The binder covers a surface made up mostly of one helix of the target, together with a short helix, a loop and the edges of nearby strands. Hydrophobic side chains lie there beside polar and acidic ones. The target is a DUF4325 domain-containing protein from Ignavibacteriales, possibly just one domain of it, and the binder is a nanobody.

Target sequence: MKLYIKDIVQDTYTNAAGFALLTVLKSHLTDGQSIILSFKDSAPTSSSFLNSSIGELLDDYGFNTFKKMIKFVDLSSTQSQVLKNYFQACDCKS

Starting nanobody: QVQLVESGGGLVQAEGSLRLSCLVSGDISSGAVLGWYRQAPGKQREFVARIYGKNLTDYADSVRGRFTISKDNSKKTLYLQMGSLQPEDTAVYYCRLDSRRTYWGQGTQVTVSS

Here is the predicted structure of the unmutated complex.
């Protein structure tokens, strides 16, 4: 299932928008659907947004399951670096 | 608390149509996902359709092109228009709302005779 962040959320900076993304992702994942998440035409994500979306999802599923079920595509170099840094920080905490 | 009440189920002949409704009581948080699921006897509950985001919709492959999910925000009602019904569509249909918690309705029986 390919999903576009721009069509799901109102922004990429707030906890509320991050939670909206989380809710959509969890709805698909609990139905056994793997996800291709596209960042096409979306602004870079903040730590608040990531904590309320991807961070919550990692807490629920764990990193190994997360990696199998979700792929990120259409990343700018900036967004790719933001995600790399985010996952490194999460691995240090686990 | 959120409560979901389904209605519109019943007995219908194959190739027939039926419209299910789900009335949502209580507050619906921003970013909620609304959907329909079904469970046939002896089977696991399965996804049918969902509506979310900026009016995005998803359908299970088995119902795509035959079923249409929609909502009426002013009536706080979720709909499932079911067309070209087959005996395989016989199940209890459940309304679901995902937010901070997942909420389920009690279900409504749909029986499709051949």
């Amino acid at each position: 299932m390919k999903l576009y962040i721009k069509d799901i959320v109102q922004d990429t900076y707030t906890n509320a928008a991050g939670f909206a993304l989380l809710t959509v992702l969890k709805s698909h994942l609990t139905d056994g659907q793997s996800i291709i998440l596209s960042f096409k035409d979306s602004a870079p994500t903040s730590s608040s947004f990531l904590n309320s979306s991807i961070g919550e999802l990692l807490d629920d599923y764990g990193f190994n399951t997360f990696k199998k079920m979700i792929k990120f595509v259409d990343l700018s170099s900036t967004q790719s670096q933001v995600l790399k840094n985010y996952f490194q920080a999460c691995d240090c905490k686990s | 608390q959120v409560q979901l009440v389904e209605s519109g189920g019943g007995l219908v002949q194959a190739e027939g149509s039926l419209r299910l409704s789900c009335l949502v009581s209580g507050d619906i948080s921003s970013g909620a996902v609304l959907g329909w699921y079904r469970q046939a006897p002896g089977k696991q509950r399965e996804f049918v359709a969902r509506i979310y985001g900026k009016n995005l919709t998803d359908y299970a492959d088995s119902v795509r092109g035959r079923f249409t999910i929609s909502k009426d925000n002013s009536k706080k009602t979720l709909y499932l228009q079911m067309g070209s019904l087959q005996p395989e569509d016989t199940a209890v249909y459940y309304c679901r709302l995902d937010s901070r918690r997942t909420y389920w309705g009690q279900g409504t029986q749909v029986t499709v005779s051949s």

All the structures and binding outcomes described here were computed, and none was measured. Residues are numbered sequentially along each chain, without an antibody numbering scheme. Each candidate was made by swapping nanobody residues in the best design so far, called the reference, and was compared with it. The starting nanobody, which reached the target with all three CDR loops and framework residue Y37, was the first reference.

The first candidate combined R50S and Y52H in CDR2, and computed binding went down sharply. R50 had formed a salt bridge with target D31, hydrogen-bonded to target H28 and Q33, and lain against H28. Y52 had covered target V24 and H28. The candidate could not be placed reliably, so its contacts are unknown. Serine lacks arginine's reach and charge, and histidine offers less hydrophobic surface than tyrosine, so either swap could have contributed.

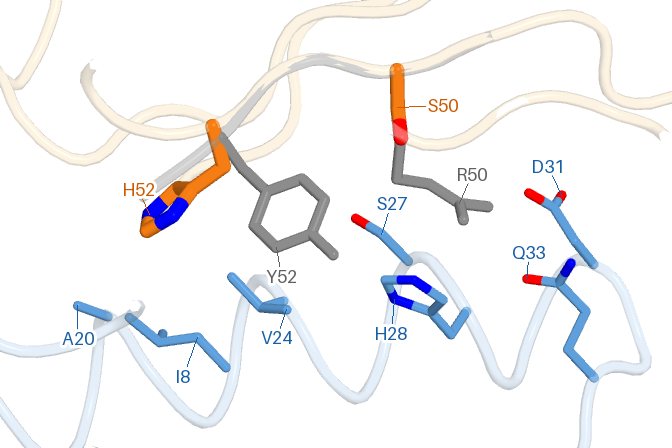
R50S and Y52H are overlaid on the reference pose near target V24, H28, D31 and Q33, with old side chains gray, new ones orange and target residues blue. In every panel, a dashed line is a polar contact in that particular model; the text counts only contacts that most of the models share.

A32Y in CDR1 and D58E in CDR2 were together predicted to strengthen binding. A32 had made no consistent contact, and the tyrosine only grazed target T23. E58 kept the aspartate's contact with target M1 and its hydrogen bond to H28, and also rested against H28. Glutamate's extra methylene plausibly let it lie along that ring, although neither swap was tested alone. Both entered the reference.

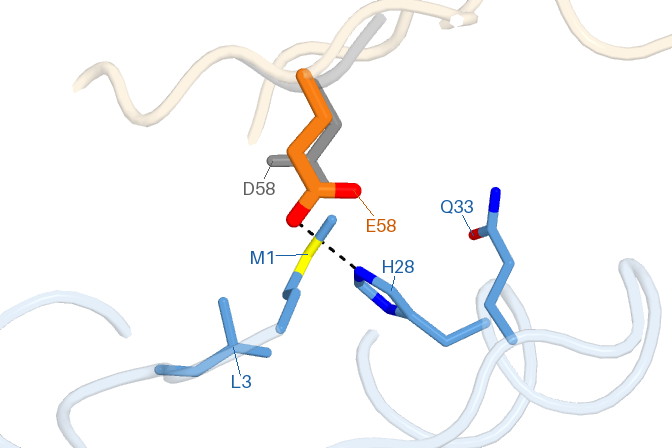
D58E is shown with target M1, L3, H28 and Q33.

Pairing R50N with S99L in CDR3 was strongly disfavored by the calculation, and no dependable pose emerged. In this reference, R50 bonded to the backbone of target S27 as well as to D31 and Q33, while S99 only brushed target F19 and T23. Asparagine can form hydrogen bonds but is short and neutral, so it probably could not span those partners. The leucine's share in the result is unknown.

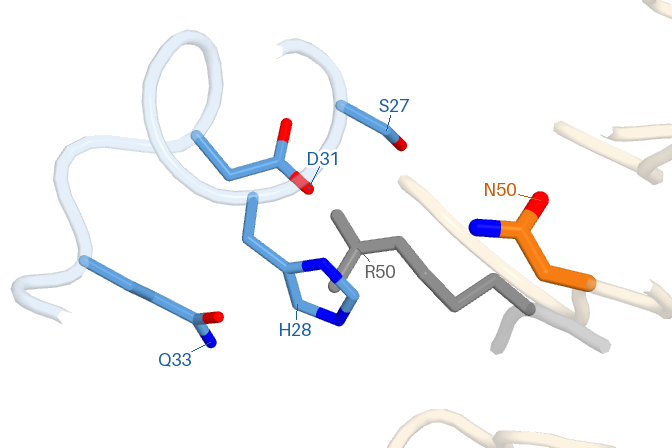
R50N is shown beside target S27, H28, D31 and Q33.

R50Y, made alone, was predicted to weaken binding greatly. Again the nanobody had no reliable placement. Tyrosine is large and can donate a hydrogen bond, but its rigid, neutral ring cannot form a salt bridge with target D31. Bulk alone was apparently no substitute for arginine.

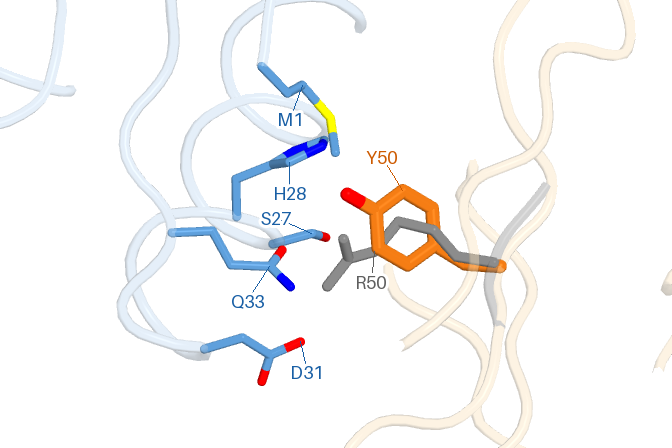
R50Y is laid onto the reference pose among target M1, S27, H28, D31 and Q33.

With V33M in CDR1, the nanobody was predicted to bind much more weakly. Valine had sat against T23, V24 and S27 on the target helix, and methionine kept only V24 and S27. Elsewhere, Y37 stopped packing against target D31, R50 lost its hydrogen bond to target Q33, and D98 lost its bond to target S27. Losses so widespread suggest that the longer side chain nudged the nanobody out of position.

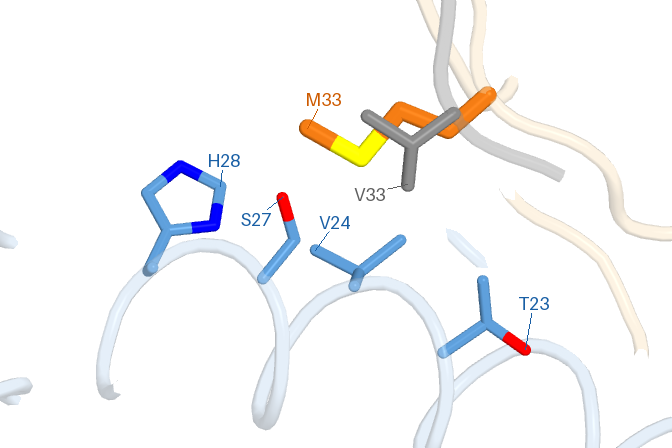
V33M is shown against target T23, V24, S27 and H28.

V33A, a smaller side chain at the same position, also brought a steep fall in computed binding. Alanine just reached target S27 and left T23 and V24 untouched. Taken with methionine, this suggested a snug space that valine's short, branched shape filled well.

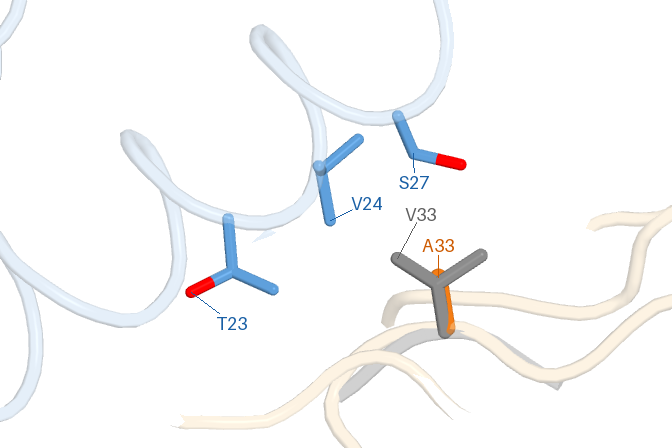
V33A is shown facing target T23, V24 and S27.

The R50T swap was expected to hurt badly. The arginine's links to target S27, H28, D31 and Q33 gave way to a complex with no trustworthy pose. Threonine's hydroxyl sits close to the backbone and carries no charge, which probably left it unable to serve this polar cluster.

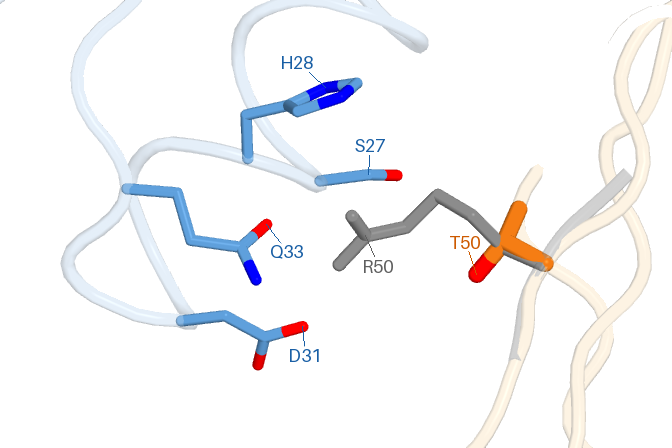
R50T is overlaid on the reference pose near target S27, H28, D31 and Q33.

R96L in CDR3 was predicted to weaken binding. R96 had hydrogen-bonded to target T30 and formed a salt bridge with D31 in the starting model, though it only skimmed them in this reference. Leucine made no lasting contact, and D98 lost its hydrogen bond to target S27. Gains elsewhere did not compensate: framework F47 met target D31, R50 bonded to S27, and Y52 reached I8. Removing a positive charge near the acidic D31 may have been part of the cost.

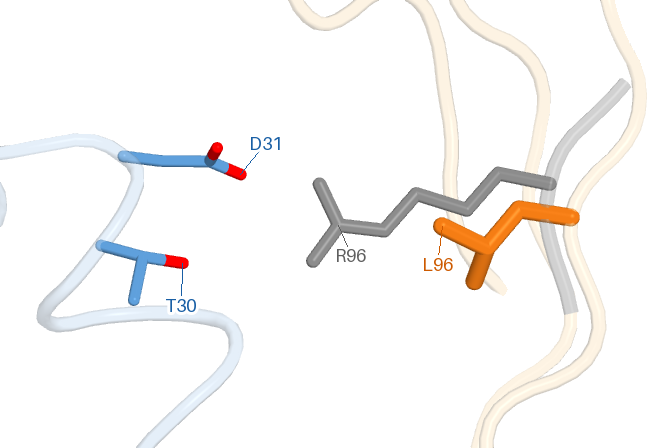
R96L is shown near target T30 and D31.

For L56V in CDR2, computed binding went up. Valine rested on target D7 just as leucine had, and nearby Y52 gained contact with target I8. A shorter side chain may have let the loop settle closer, but the I8 contact had also appeared with R96L, so it does not fully explain the gain. V56 was carried forward.

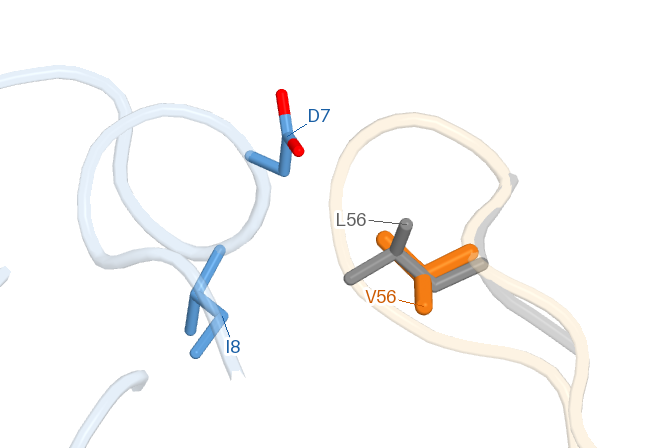
L56V is shown beside target D7 and I8.

A candidate carrying R50H and K54Y, both in CDR2, was heavily disfavored by the calculation. Histidine made only glancing contact with target S27, H28 and D31, without the arginine's salt bridge or hydrogen bonds. K54 had lain against target D7 and bonded to the backbones of K6 and D7. Tyrosine kept the backbone-to-backbone bond with D7, which needs no particular side chain, and lay across target I8, V9 and Q10 instead. The earlier results make the loss of R50 a likely cause, leaving the tyrosine's own effect unresolved.

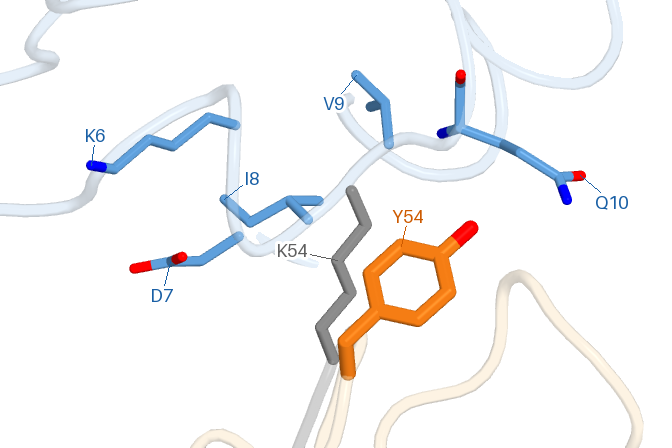
K54Y is shown along target K6, D7, I8, V9 and Q10.

D98E in CDR3 was predicted to make the nanobody bind more weakly. Aspartate had hydrogen-bonded to target S27, whereas glutamate leaned on T23, and R50 picked up a bond to S27. Since the charge was unchanged, the extra length probably carried the carboxylate away from the serine.

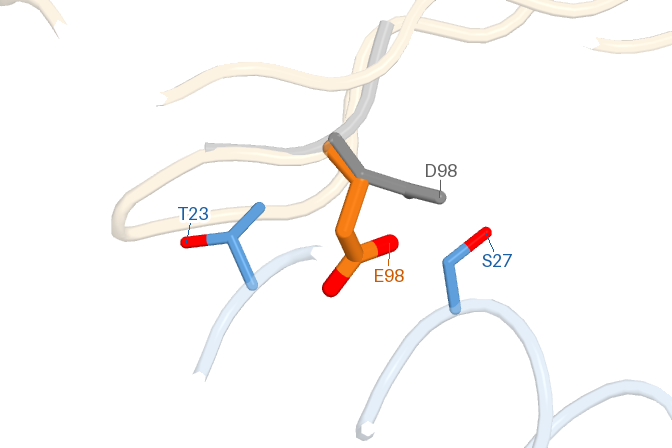
D98E is shown with target T23 and S27.

When R96N and D98G were made together, computed binding dropped a long way. R96 had held target T30 by a hydrogen bond and D31 by a salt bridge, and asparagine kept neither. Glycine gave up the aspartate's bond to target S27 and scarcely met T23. R50 again bonded to S27, but CDR3 had lost its polar links to the helix, which likely accounted for the drop.

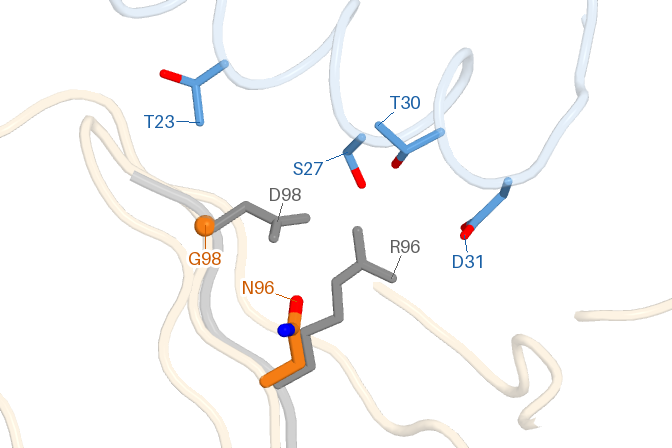
R96N and D98G are shown opposite target T23, S27, T30 and D31.

S30D in CDR1 with Y52F in CDR2 was favored by the calculation. Nanobody position 30 stayed at the margin, trading a faint contact with target F19 for one with Q10. F52 retained the tyrosine's contacts with target I8, V24 and H28 and added L3. Removing the hydroxyl may have let the ring sit deeper in this largely hydrophobic patch, though the two swaps were not separated. The reference took on both.

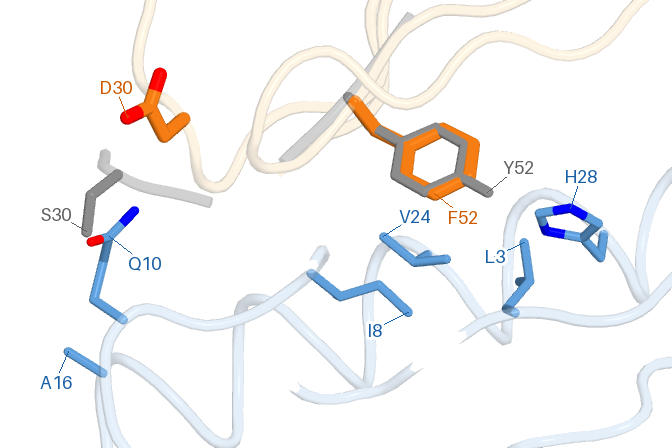
Y52F and S30D are shown with target L3, I8, Q10, A16, V24 and H28.

G53T in CDR2 was expected to hurt binding. Glycine had lightly touched target D7 and I8, while threonine made no regular contact. Neighboring K54 lost its backbone-to-backbone bond with target D7, instead contacting I8 and Q10 and bonding to the backbone of V9. Glycine permits backbone angles that other residues resist, so adding a side chain may have reshaped the turn.

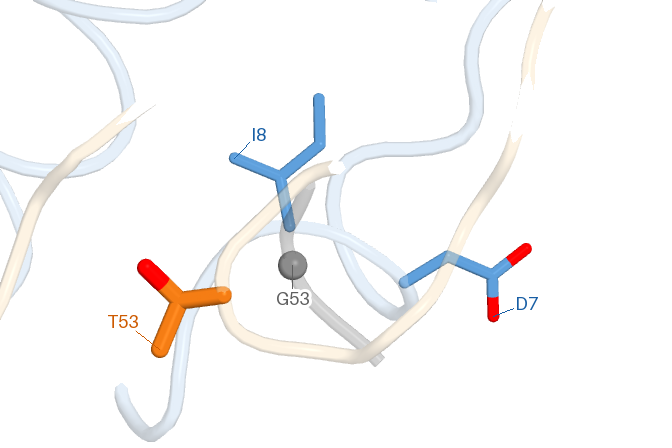
G53T is shown next to target D7 and I8.

On its own, R96N was predicted to weaken binding severely. The hydrogen bond to target T30 and the salt bridge to D31 disappeared, with nothing in their place. This swap was therefore enough for a large predicted loss without D98G. Neither polar asparagine nor hydrophobic leucine had replaced arginine, pointing to a need for its reach and charge.

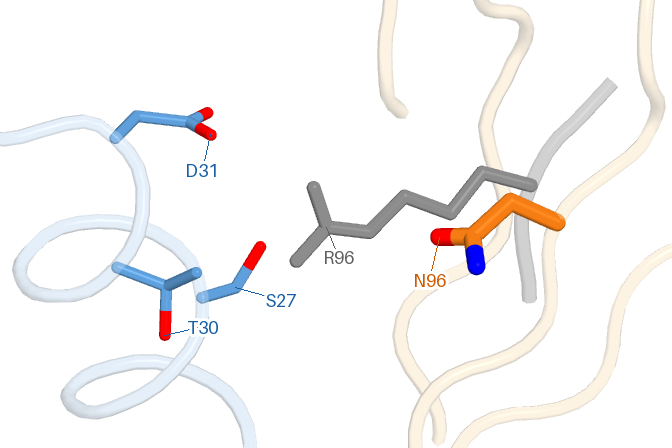
R96N is shown near target S27, T30 and D31.

The calculation strongly disfavored R50K combined with G53Y. Lysine preserved the salt bridge to target D31 and hydrogen-bonded to S27, including its backbone, but let go of H28 and Q33. Y53 merely skimmed target I8 and Q10, and K54 lost its backbone bond to D7, as it had with G53T. Lysine's single amino group may not match arginine's flat, many-donor guanidinium, but the disturbed turn could also explain the result.

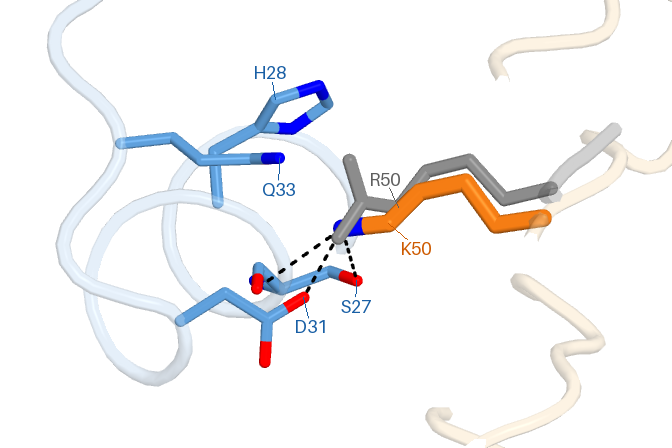
R50K is shown among target S27, H28, D31 and Q33.

G31V in CDR1, together with R50H, sent computed binding far down. The glycine had just touched target A20 and T23, and valine found no steady partner. H50 lay against target H28 without the arginine's polar bonds. Nanobody Y32 gained contact with target F19, A20 and T23, while V33 lost S27, Y37 stopped packing on D31, and R96 lost its bond to T30. The nanobody seemed to have tilted away from that end of the helix, though the blame cannot be divided between the swaps.

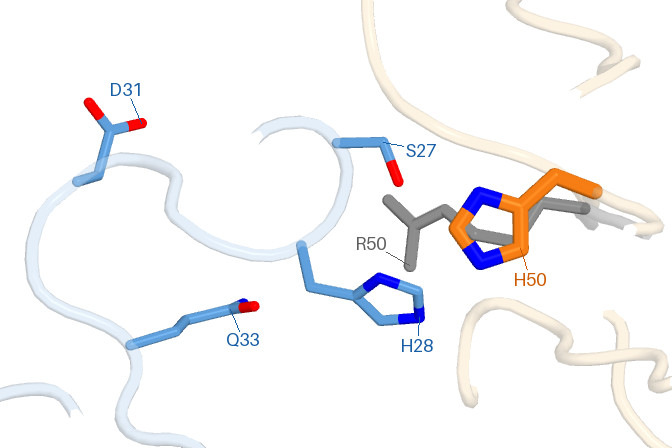
R50H is shown with target S27, H28, D31 and Q33.

With V33F, the nanobody was expected to bind far more weakly. No convincing pose was found to replace the one in which valine met target T23, V24 and S27. An aromatic ring was probably too large for this space, consistent with the close fit suggested by methionine and alanine.

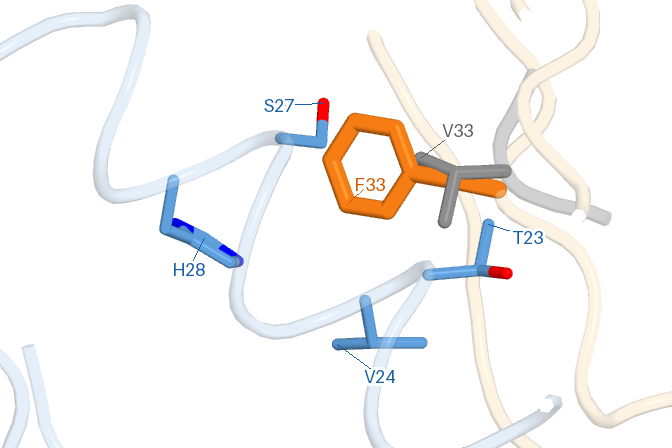
V33F is shown beside target T23, V24, S27 and H28.

R100F in CDR3 left computed binding about the same. Both side chains rested on target F19, suggesting that this contact needed some surface to lie against the ring but no particular charge. The reference kept its arginine.

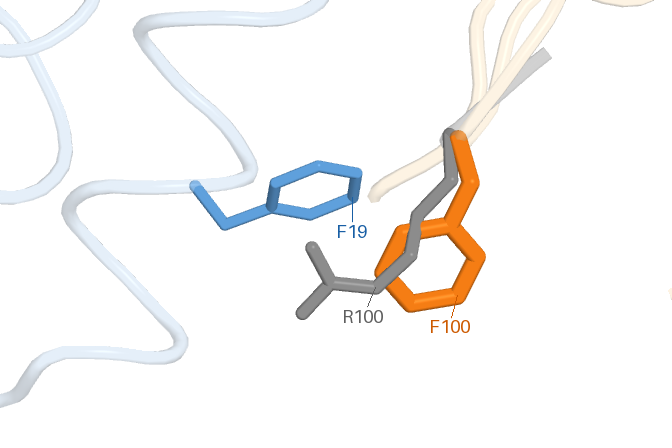
R100F is shown against target F19.

The best design overall carried S30D, A32Y, Y52F, L56V and D58E. It was predicted to bind much more tightly than the starting nanobody, and its interface was modelled with confidence.

Final nanobody: QVQLVESGGGLVQAEGSLRLSCLVSGDISDGYVLGWYRQAPGKQREFVARIFGKNVTEYADSVRGRFTISKDNSKKTLYLQMGSLQPEDTAVYYCRLDSRRTYWGQGTQVTVSS

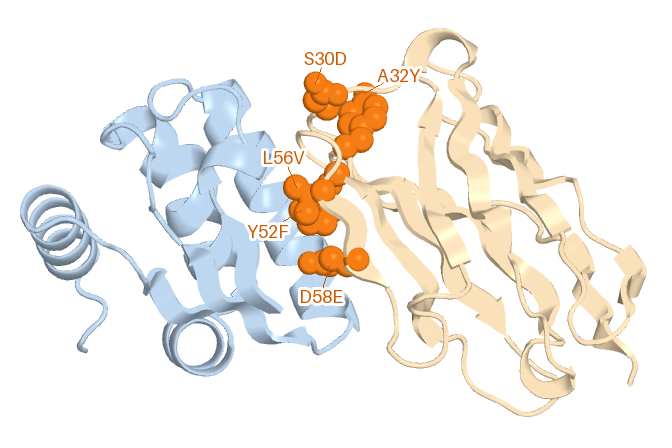
The whole final complex is shown with the target pale blue, the nanobody pale orange and the side chains that differ from the start as orange spheres.

The predictions favor a binder that surrounds target D31 with long, positively charged side chains. Nanobody R50 paired with it while bonding to target H28 and Q33, R96 paired with it while bonding to T30, and Y37 added a hydrogen bond. Along the helix, they favor compact valine at nanobody position 33, against target T23, V24 and S27, and aspartate at 98, bonded to S27.

In CDR2, the favored design had phenylalanine at 52 over target L3, I8, V24 and H28, and glutamate at 58 against M1 and H28, although each arrived with a second swap. It also had valine at 56 against target D7, and glycine at 53 beside K54's backbone bond to D7. Position 100 accepted either arginine or phenylalanine against target F19. The predictions argue against replacing R50 or R96, shrinking or enlarging V33, lengthening D98, or adding a side chain at G53.